A minibinder for a Clostridium sigma factor

The starting design is a 67-residue minibinder that lays its second and third helices against a largely helical target, a sigma-70 family RNA polymerase sigma factor from Clostridium, or possibly one domain of it. All structures here are computed, so read every effect on binding as a prediction, not a measurement.

Target sequence: MKEDELIRGLINKEEKAFNFIVNKYGLTILKIIKSILKEPHEKDFIIECYDDTYMKALENISKHKKDCEFRVWIYTIAKYTALDYKRKLKRLYKNDELDDKDAVSKGVEDIYIEREDLKIINEIYKKLDREDQILFKDKFIKNCDTEYLKEKYFISRDTLYKRISRLRNKCRKIREEIREEREA

Starting binder: MEFESFEEAIKEFREAIDNGDIEKARELLQYLLDYIIETDSDDDELQQLIQKYISLLFRRYLNGSSR

Predicted structure:
């Protein structure tokens, strides 16, 4: 599909043009977003940001001045969308010093819920056994790649993903236990 | 989310997309995220499912904005 045909199709909200950009650019867009939203508390928003990138592209395609290639344009949207998420999350998930000082002054339940989610993540980490803590840090804090983790743990890619999946489930269960304790 | 295998998660992702359950599909895609990126997505089925997921989102966008 030629770039002019693609842009016209997107302006006219044609599904064929949309499917083309997902097929051609989708993986790179996802990689761009992940490279920006790399902190543990940011990673849960990568897919929302990915969705928003496409919606923002559709909203703004009619304003595309052709001053750059379409590839550059859509990757720029992905970058700005991810930076926007990072800025919003930084305001809500500040370090523990700021959380303590701001909890009372910021007011309403939305802020407490978001601060509580960050503190719950730290409590979850502390309740994990040592092997799970190491994997949690390697994968979710340090964002080590699969090849490094395969070599460090001497396991197959499939086994590594199964361990990561089980760790995510343990964290979810611990989170539910902590929430139940606080509601009692 | 708990799955015995990666193939199980993909099966549920496919089912969520077929049922039009965008919220469940998003959660499953979030679960599969690291696998998709680390494999550089040579899995043709998974790439097609991601495209179908976004197409489902796009159709919801059109219906909300045009009707």
């Amino acid at each position: 599909m030629k770039e002019d045909e693609l842009i016209r199709g997107l302006i006219n909200k044609e599904e064929k043009a949309f499917n083309f950009i997902v097929n051609k650019y989708g993986l790179t867009i996802l990689k761009i977003i992940k490279s920006i939203l790399k902190e543990p508390h940011e990673k849960d928003f990568i897919i929302e940001c990915y969705d928003d990138t496409y919606m923002k592209a559709l909203e703004n395609i009619s304003k595309h001045k052709k001053d750059c290639e379409f590839r550059v344009w859509i990757y720029t949207i992905a970058k700005y969308t991810a930076l926007d998420y990072k800025r919003k999350l930084k305001r809500l998930y500040k370090n523990d010093e700021l959380d303590d000082k701001d909890a009372v002054s910021k007011g309403v339940e939305d802020i407490y819920i978001e601060r509580e989610d960050l503190k719950i993540i730290n409590e979850i980490y502390k309740k994990l056994d040592r092997e799970d803590q190491i994997l949690f840090k390697d994968k979710f804090i340090k964002n080590c790649d699969t090849e490094y983790l395969k070599e460090k743990y001497f396991i197959s890619r499939d086994t590594l993903y199964k361990r990561i999946s089980r760790l995510r489930n343990k964290c979810r269960k611990i989170r539910e236990e902590i929430r139940e304790e606080r509601e009692a | 989310m708990e799955f015995e295998s990666f193939e199980e998660a993909i099966k549920e992702f496919r089912e969520a997309i077929d049922n039009g359950d965008i919220e469940k599909a998003r959660e499953l895609l979030q679960y599969l995220l690291d696998y998709i990126i680390e494999t550089d997505s040579d899995d043709d089925e998974l790439q097609q499912l991601i495209q179908k997921y976004i197409s489902l989102l796009f159709r919801r966008y059109l219906n909300g904005s045009s009707r």

On the binder's helix 2, L29, L33 and I37 cover a greasy patch that includes the target's L30, I46 and I47, while R26 and D34 form salt bridges with the target's D51 and K34. On helix 3, I54 rests against the target's V22, Y50 and Y54, and F58 and Y61 lie near the target's L58. Each variant makes its replacements in the binder, starting from the best design so far.

1. E2→P + F58→Y: keep or toss, as far as binding goes? Prediction: either, since binding is about the same. Position 2, in the opening loop, has no lasting contact before or after. Tyrosine at 58 preserves most of phenylalanine's packing, against the target's K13, E15, F18 and L58, and trades contact with the target's E14 for a hydrogen bond to the K13 backbone. The exchange seems even, and the starting design stays.

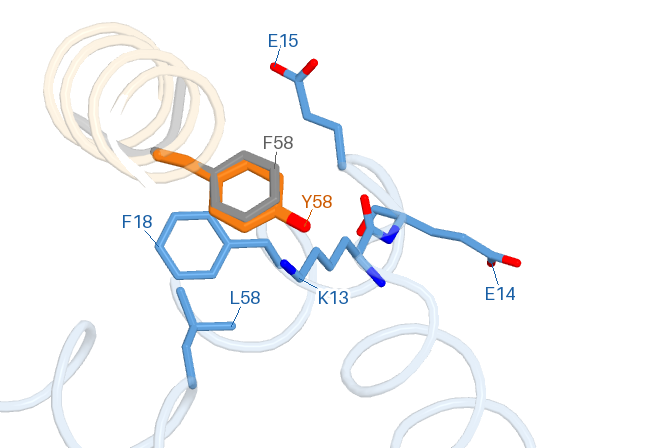
F58→Y beside the target's K13, E14, E15, F18 and L58, with the old binder laid onto the new pose, the old side chain gray, the new one orange and target residues blue. Here and below, any dashes link polar atoms that lie close in one sampled model; a bond that most other predictions lack is treated as absent in the text.

2. Where does F3→I + E38→L land relative to the best design so far? Prediction: below it. Neither original residue holds the target. Now I3, in the opening loop, grazes the target's K137, L38 on helix 2 meets the target's I113, and the binder shifts its pose. The new hydrophobic contact may come at the expense of a better overall fit, though we cannot separate the replacements. Both are dropped.

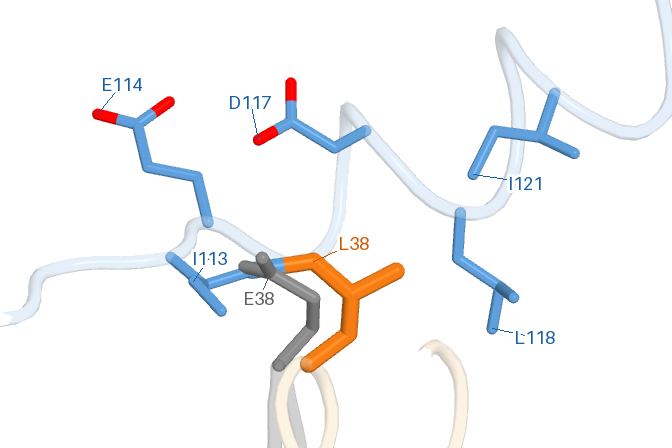
E38→L with the target's I113, E114, D117, L118 and I121, the old binder laid onto the new pose.

3. Would S66→Y count as affinity maturation? Prediction: yes, affinity rises. Serine in the binder's tail makes no steady contact, whereas tyrosine lays its ring on the target's M55 and hydrogen-bonds to the target's D52. A long aromatic with a polar tip plausibly suits a spot where methionine adjoins an acid. Elsewhere, the binder's L57 lets go of M55, while its D21 and Y61 pick up the target's R130 and E59. Y66 is carried forward.

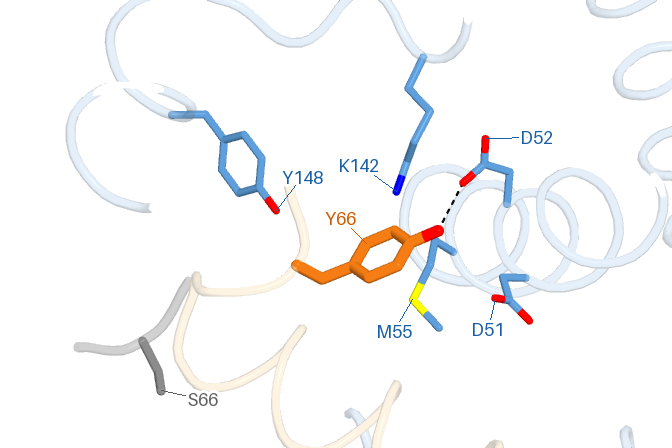
S66→Y with the target's D51, D52, M55, K142 and Y148, the old binder laid onto the new pose.

4. Would E2→P alone be a gain or a loss for binding? Prediction: neither. Proline removes a charge and stiffens the backbone, but this part of the opening loop stays off the target with either residue. We keep E2.

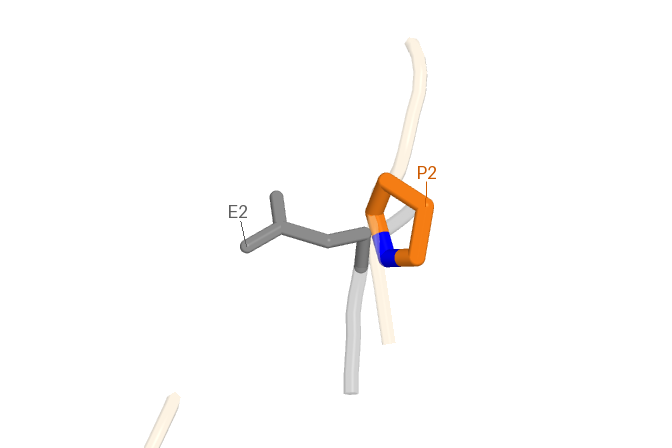
E2→P, with no target residue close enough to draw.

5. Does D21→W + K24→E bind more tightly than the best design so far? Prediction: no, about as tightly. D21, in the loop before helix 2, gives up its salt bridge to the target's R130, and tryptophan finds no partner. K24 only brushes R130, and glutamate makes no lasting contact. The binder's E23 also loses a bridge to the target's K152. These charge pairs appear dispensable, perhaps because water competes for them. Neither replacement is adopted.

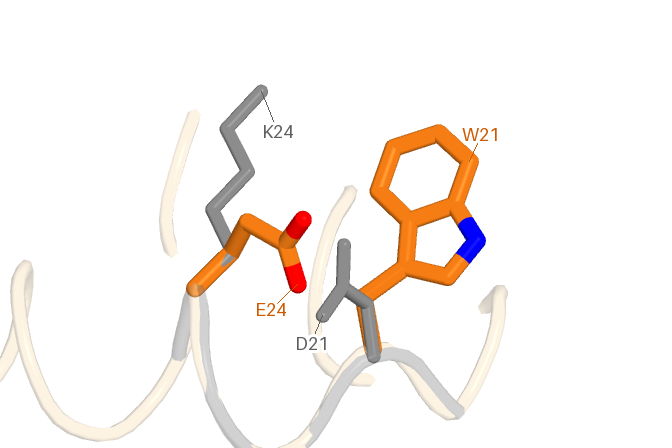
D21→W + K24→E, the old binder laid onto the new pose, with no target residue near enough to draw.

6. Does Y61→W retain less affinity than the best design so far? Prediction: no, it retains about the same. Tyrosine on helix 3 leans on the target's M55, L58 and E59. Tryptophan does likewise and also reaches the target's K13, while the bridge from binder E23 to target K152 lapses. Either ring seems to cover this surface adequately, so Y61 stays.

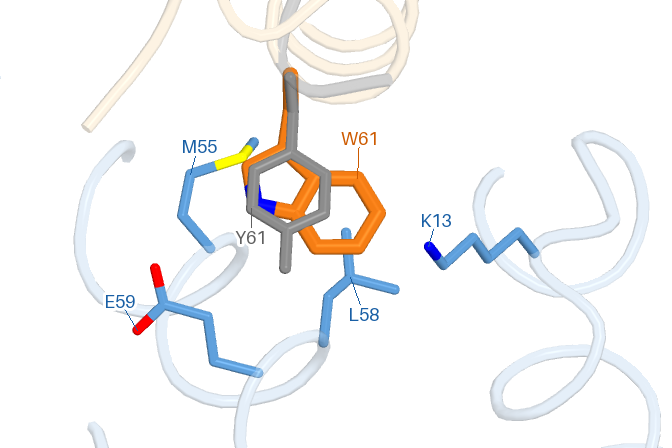
Y61→W among the target's K13, M55, L58 and E59.

7. Should we keep or toss E4→K? Prediction: either, as binding is essentially unaffected. Reversing a charge can matter beside a charged partner, but neither side chain at this opening-loop position engages the target. E4 remains.

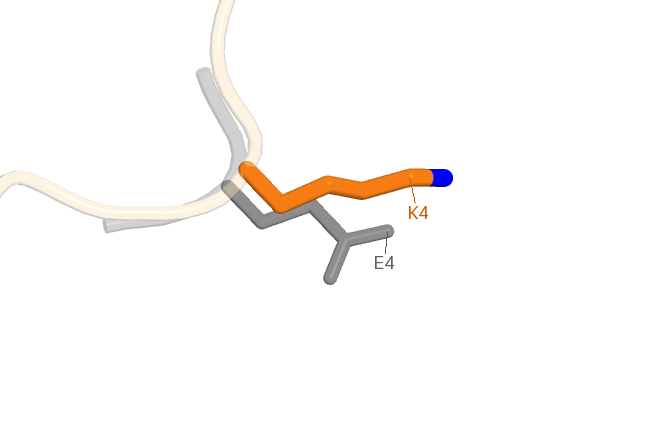
E4→K, with no target residue within drawing range.

8. Where does K24→R + I54→M stand against the best design so far? Prediction: above it. Arginine on helix 2 merely skims the target's R130, as lysine does. Methionine on helix 3 meets the same target residues as isoleucine: F18, V22, Y50 and Y54. Its flexible, unbranched chain may settle better among those rings, but neither replacement is tried alone, so the credit stays shared. The binder's Q30 also gains a hydrogen bond to the target's I46 backbone, and Y66 now touches the target's D51. Both replacements go forward.

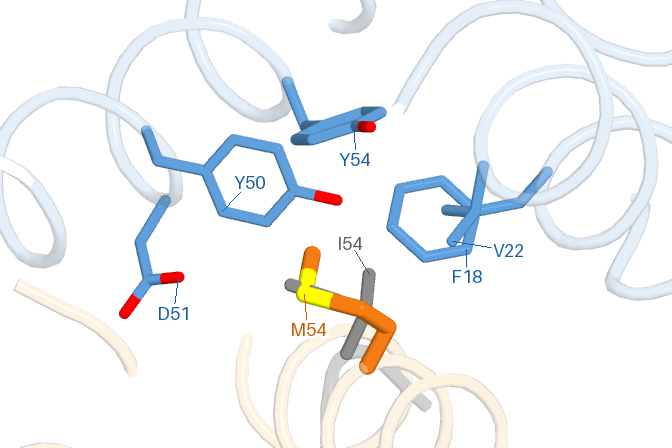
I54→M with the target's F18, V22, Y50, D51 and Y54.

9. Would F58→Y by itself mature affinity? Prediction: no, affinity stays about flat. The hydroxyl-bearing ring again hydrogen-bonds to the target's K13 backbone and stays on the target's E15, F18 and L58. Packing on the target's K13 and E14 is lost, along with contacts from binder Y61 to target K13 and binder Y66 to target D51. The new bond may only offset those losses. F58 stays.

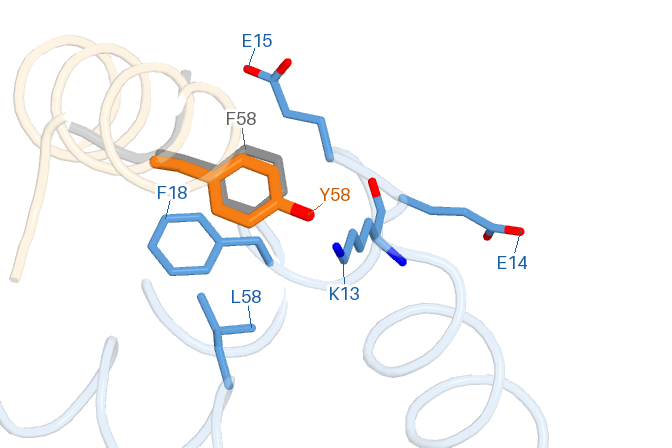
F58→Y with the target's K13, E14, E15, F18 and L58.

10. Is Q30→L + L62→K a gain or a loss? Prediction: neither one. Glutamine on helix 2 hydrogen-bonds to the backbone of the target's K43, I46 and I47. Leucine cannot, but it still nestles against the target's D44 and I47, and may compensate by being easier to bury. On helix 3, lysine touches the target's K13 just as leucine does. Binder Y66 slips off target D51. The pair is left behind.

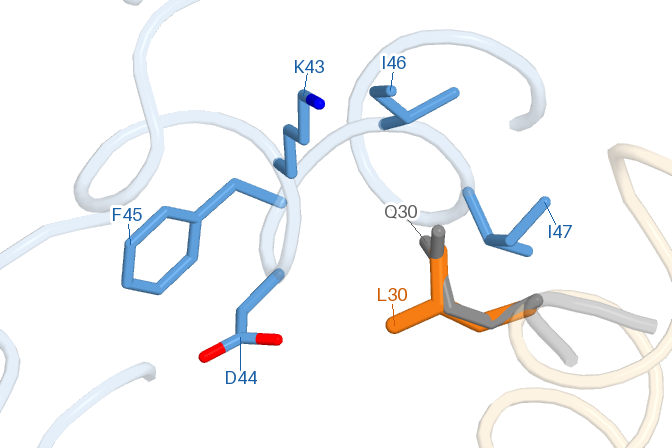
Q30→L with the target's K43, D44, F45, I46 and I47.

11. Does F58→N + Y66→F bind more tightly than the best design so far? Prediction: no, far less tightly. Small, polar asparagine keeps the target's F18 but abandons K13, E14, E15 and L58 there. Phenylalanine at 66 lacks the hydroxyl that bonds to the target's D52, leaves the target's D51 and M55, and just grazes the target's Y148. Binder Y61 loses target K13 too. Two aromatic anchors appear to give way together, so we cannot divide the blame. Both replacements are discarded.

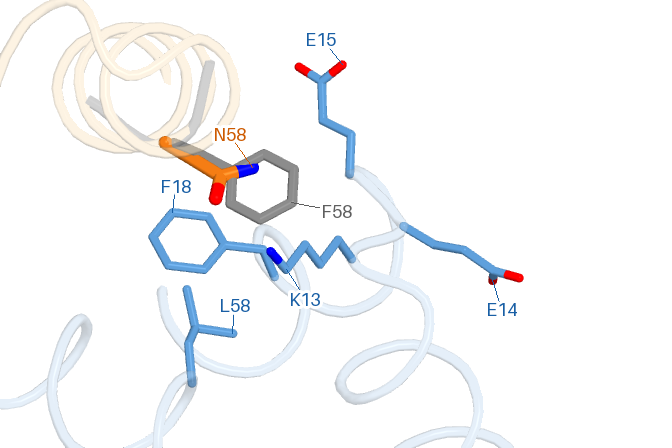
F58→N with the target's K13, E14, E15, F18 and L58.

12. Does R26→N + Y61→K retain less affinity? Prediction: yes, far less. Arginine on helix 2 lies along the target's I47 and bridges to the target's E48 and D51, despite the like charge of the target's K137 nearby. Asparagine, short and neutral, hardly reaches I47. Lysine at 61 forms its own bridge to D51 and keeps the target's M55, but loses the target's K13, L58 and E59. The pose moves, and binder Y66 leaves D51. One new charge pair apparently cannot repay the combined losses, and R26 and Y61 stay.

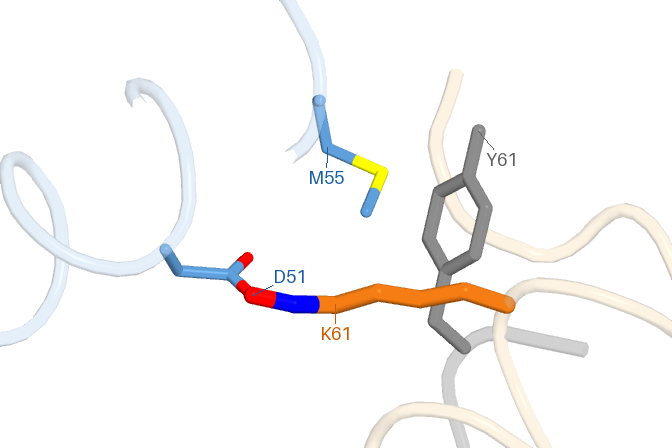
Y61→K with the target's D51 and M55, the old binder laid onto the new pose.

13. E27→N: keep or toss? Prediction: toss, because binding worsens. Glutamate on helix 2 forms a salt bridge with the target's R130, which the shorter, uncharged asparagine scarcely contacts. The binder's R26 also ends up near the target's K142, another positive charge. Lost attraction and added repulsion are plausible causes. Compared with variant 5, this suggests that R130's partner at 27 matters more than the one at 21.

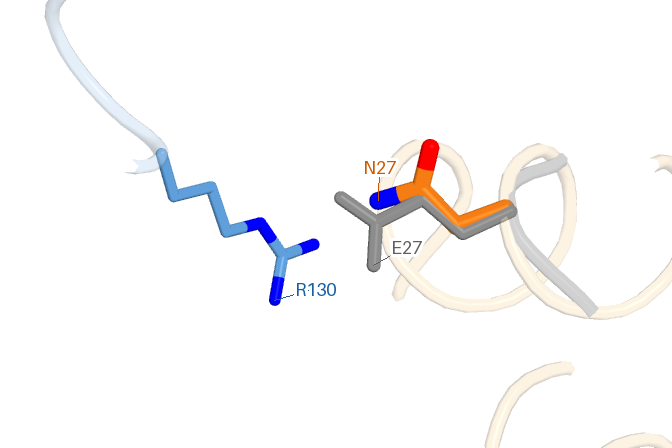
E27→N beside the target's R130.

14. Where does D21→S + L29→I land relative to the best design so far? Prediction: far below it. Serine loses the bridge to the target's R130. Isoleucine on helix 2 still meets the target's I47, but neighboring Q30 loses contact with the target's D44 and its bonds to the I46 and I47 backbone. Variants 5 and 10 shed that bridge and those bonds with little predicted cost, so the contacts do not fully explain the drop. Isoleucine's branching near the backbone might disturb the helix's fit, but it is never tried alone. Neither replacement is kept.

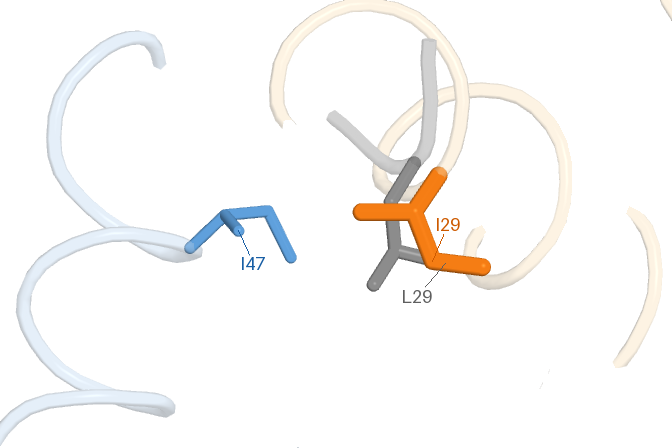
L29→I beside the target's I47.

15. Would Y61→W mature affinity now that R24 and M54 are present? Prediction: no, affinity is about level. Tryptophan shares tyrosine's contacts with the target's K13, M55 and L58 but misses the target's E59. The larger ring again seems to offer no advantage, and Y61 remains.

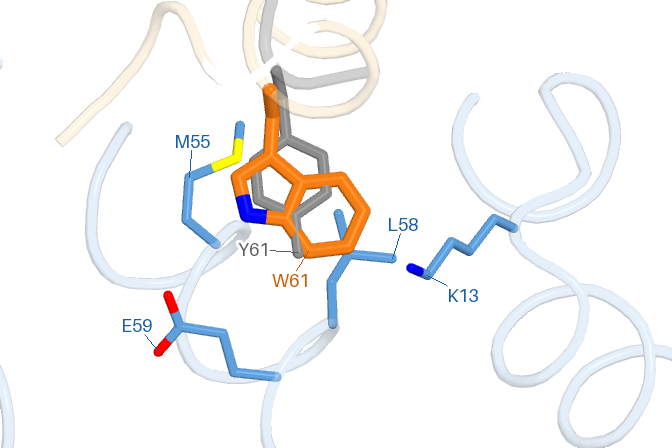
Y61→W with the target's K13, M55, L58 and E59.

The best design overall is variant 8, carrying K24→R + I54→M + S66→Y. It is predicted to bind far better than the starting design, and its interface is modeled with confidence.

Final binder: MEFESFEEAIKEFREAIDNGDIERARELLQYLLDYIIETDSDDDELQQLIQKYMSLLFRRYLNGSYR

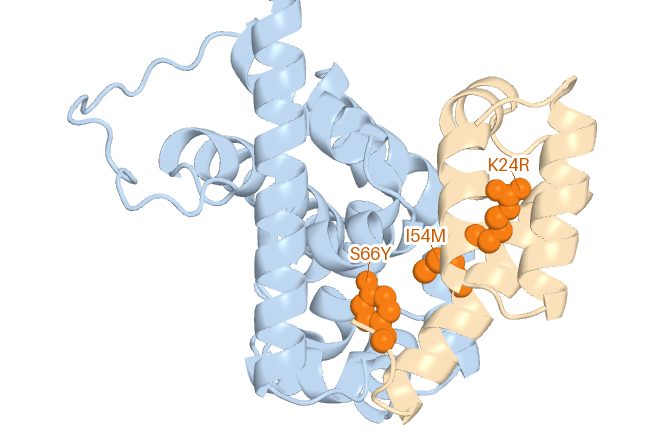
The whole final complex, with the target pale blue, the binder pale orange and the side chains that differ from the start as orange spheres.

So what does this target want? On helix 3, the predictions favor aromatic rings: phenylalanine or tyrosine at binder position 58, against the target's F18 and L58, and tyrosine or tryptophan at 61, over the target's M55. They favor methionine at 54, tested only together with R24, and a tail tyrosine at 66 that reaches the target's M55 and D52. On helix 2, they favor arginine at 26 facing the target's E48 and D51, glutamate at 27 facing its R130, and leucine at 29 on its I47. L33 and I37 extend that hydrophobic face but are never varied.

Positions 2 and 4 tolerate the replacements tried, as do 30 and 62 together. The predictions argue against neutralizing E27 and, on evidence from paired replacements only, against stripping the rings from 58 or 61, shortening R26, removing the hydroxyl of Y66, or combining S21 with I29 or I3 with L38.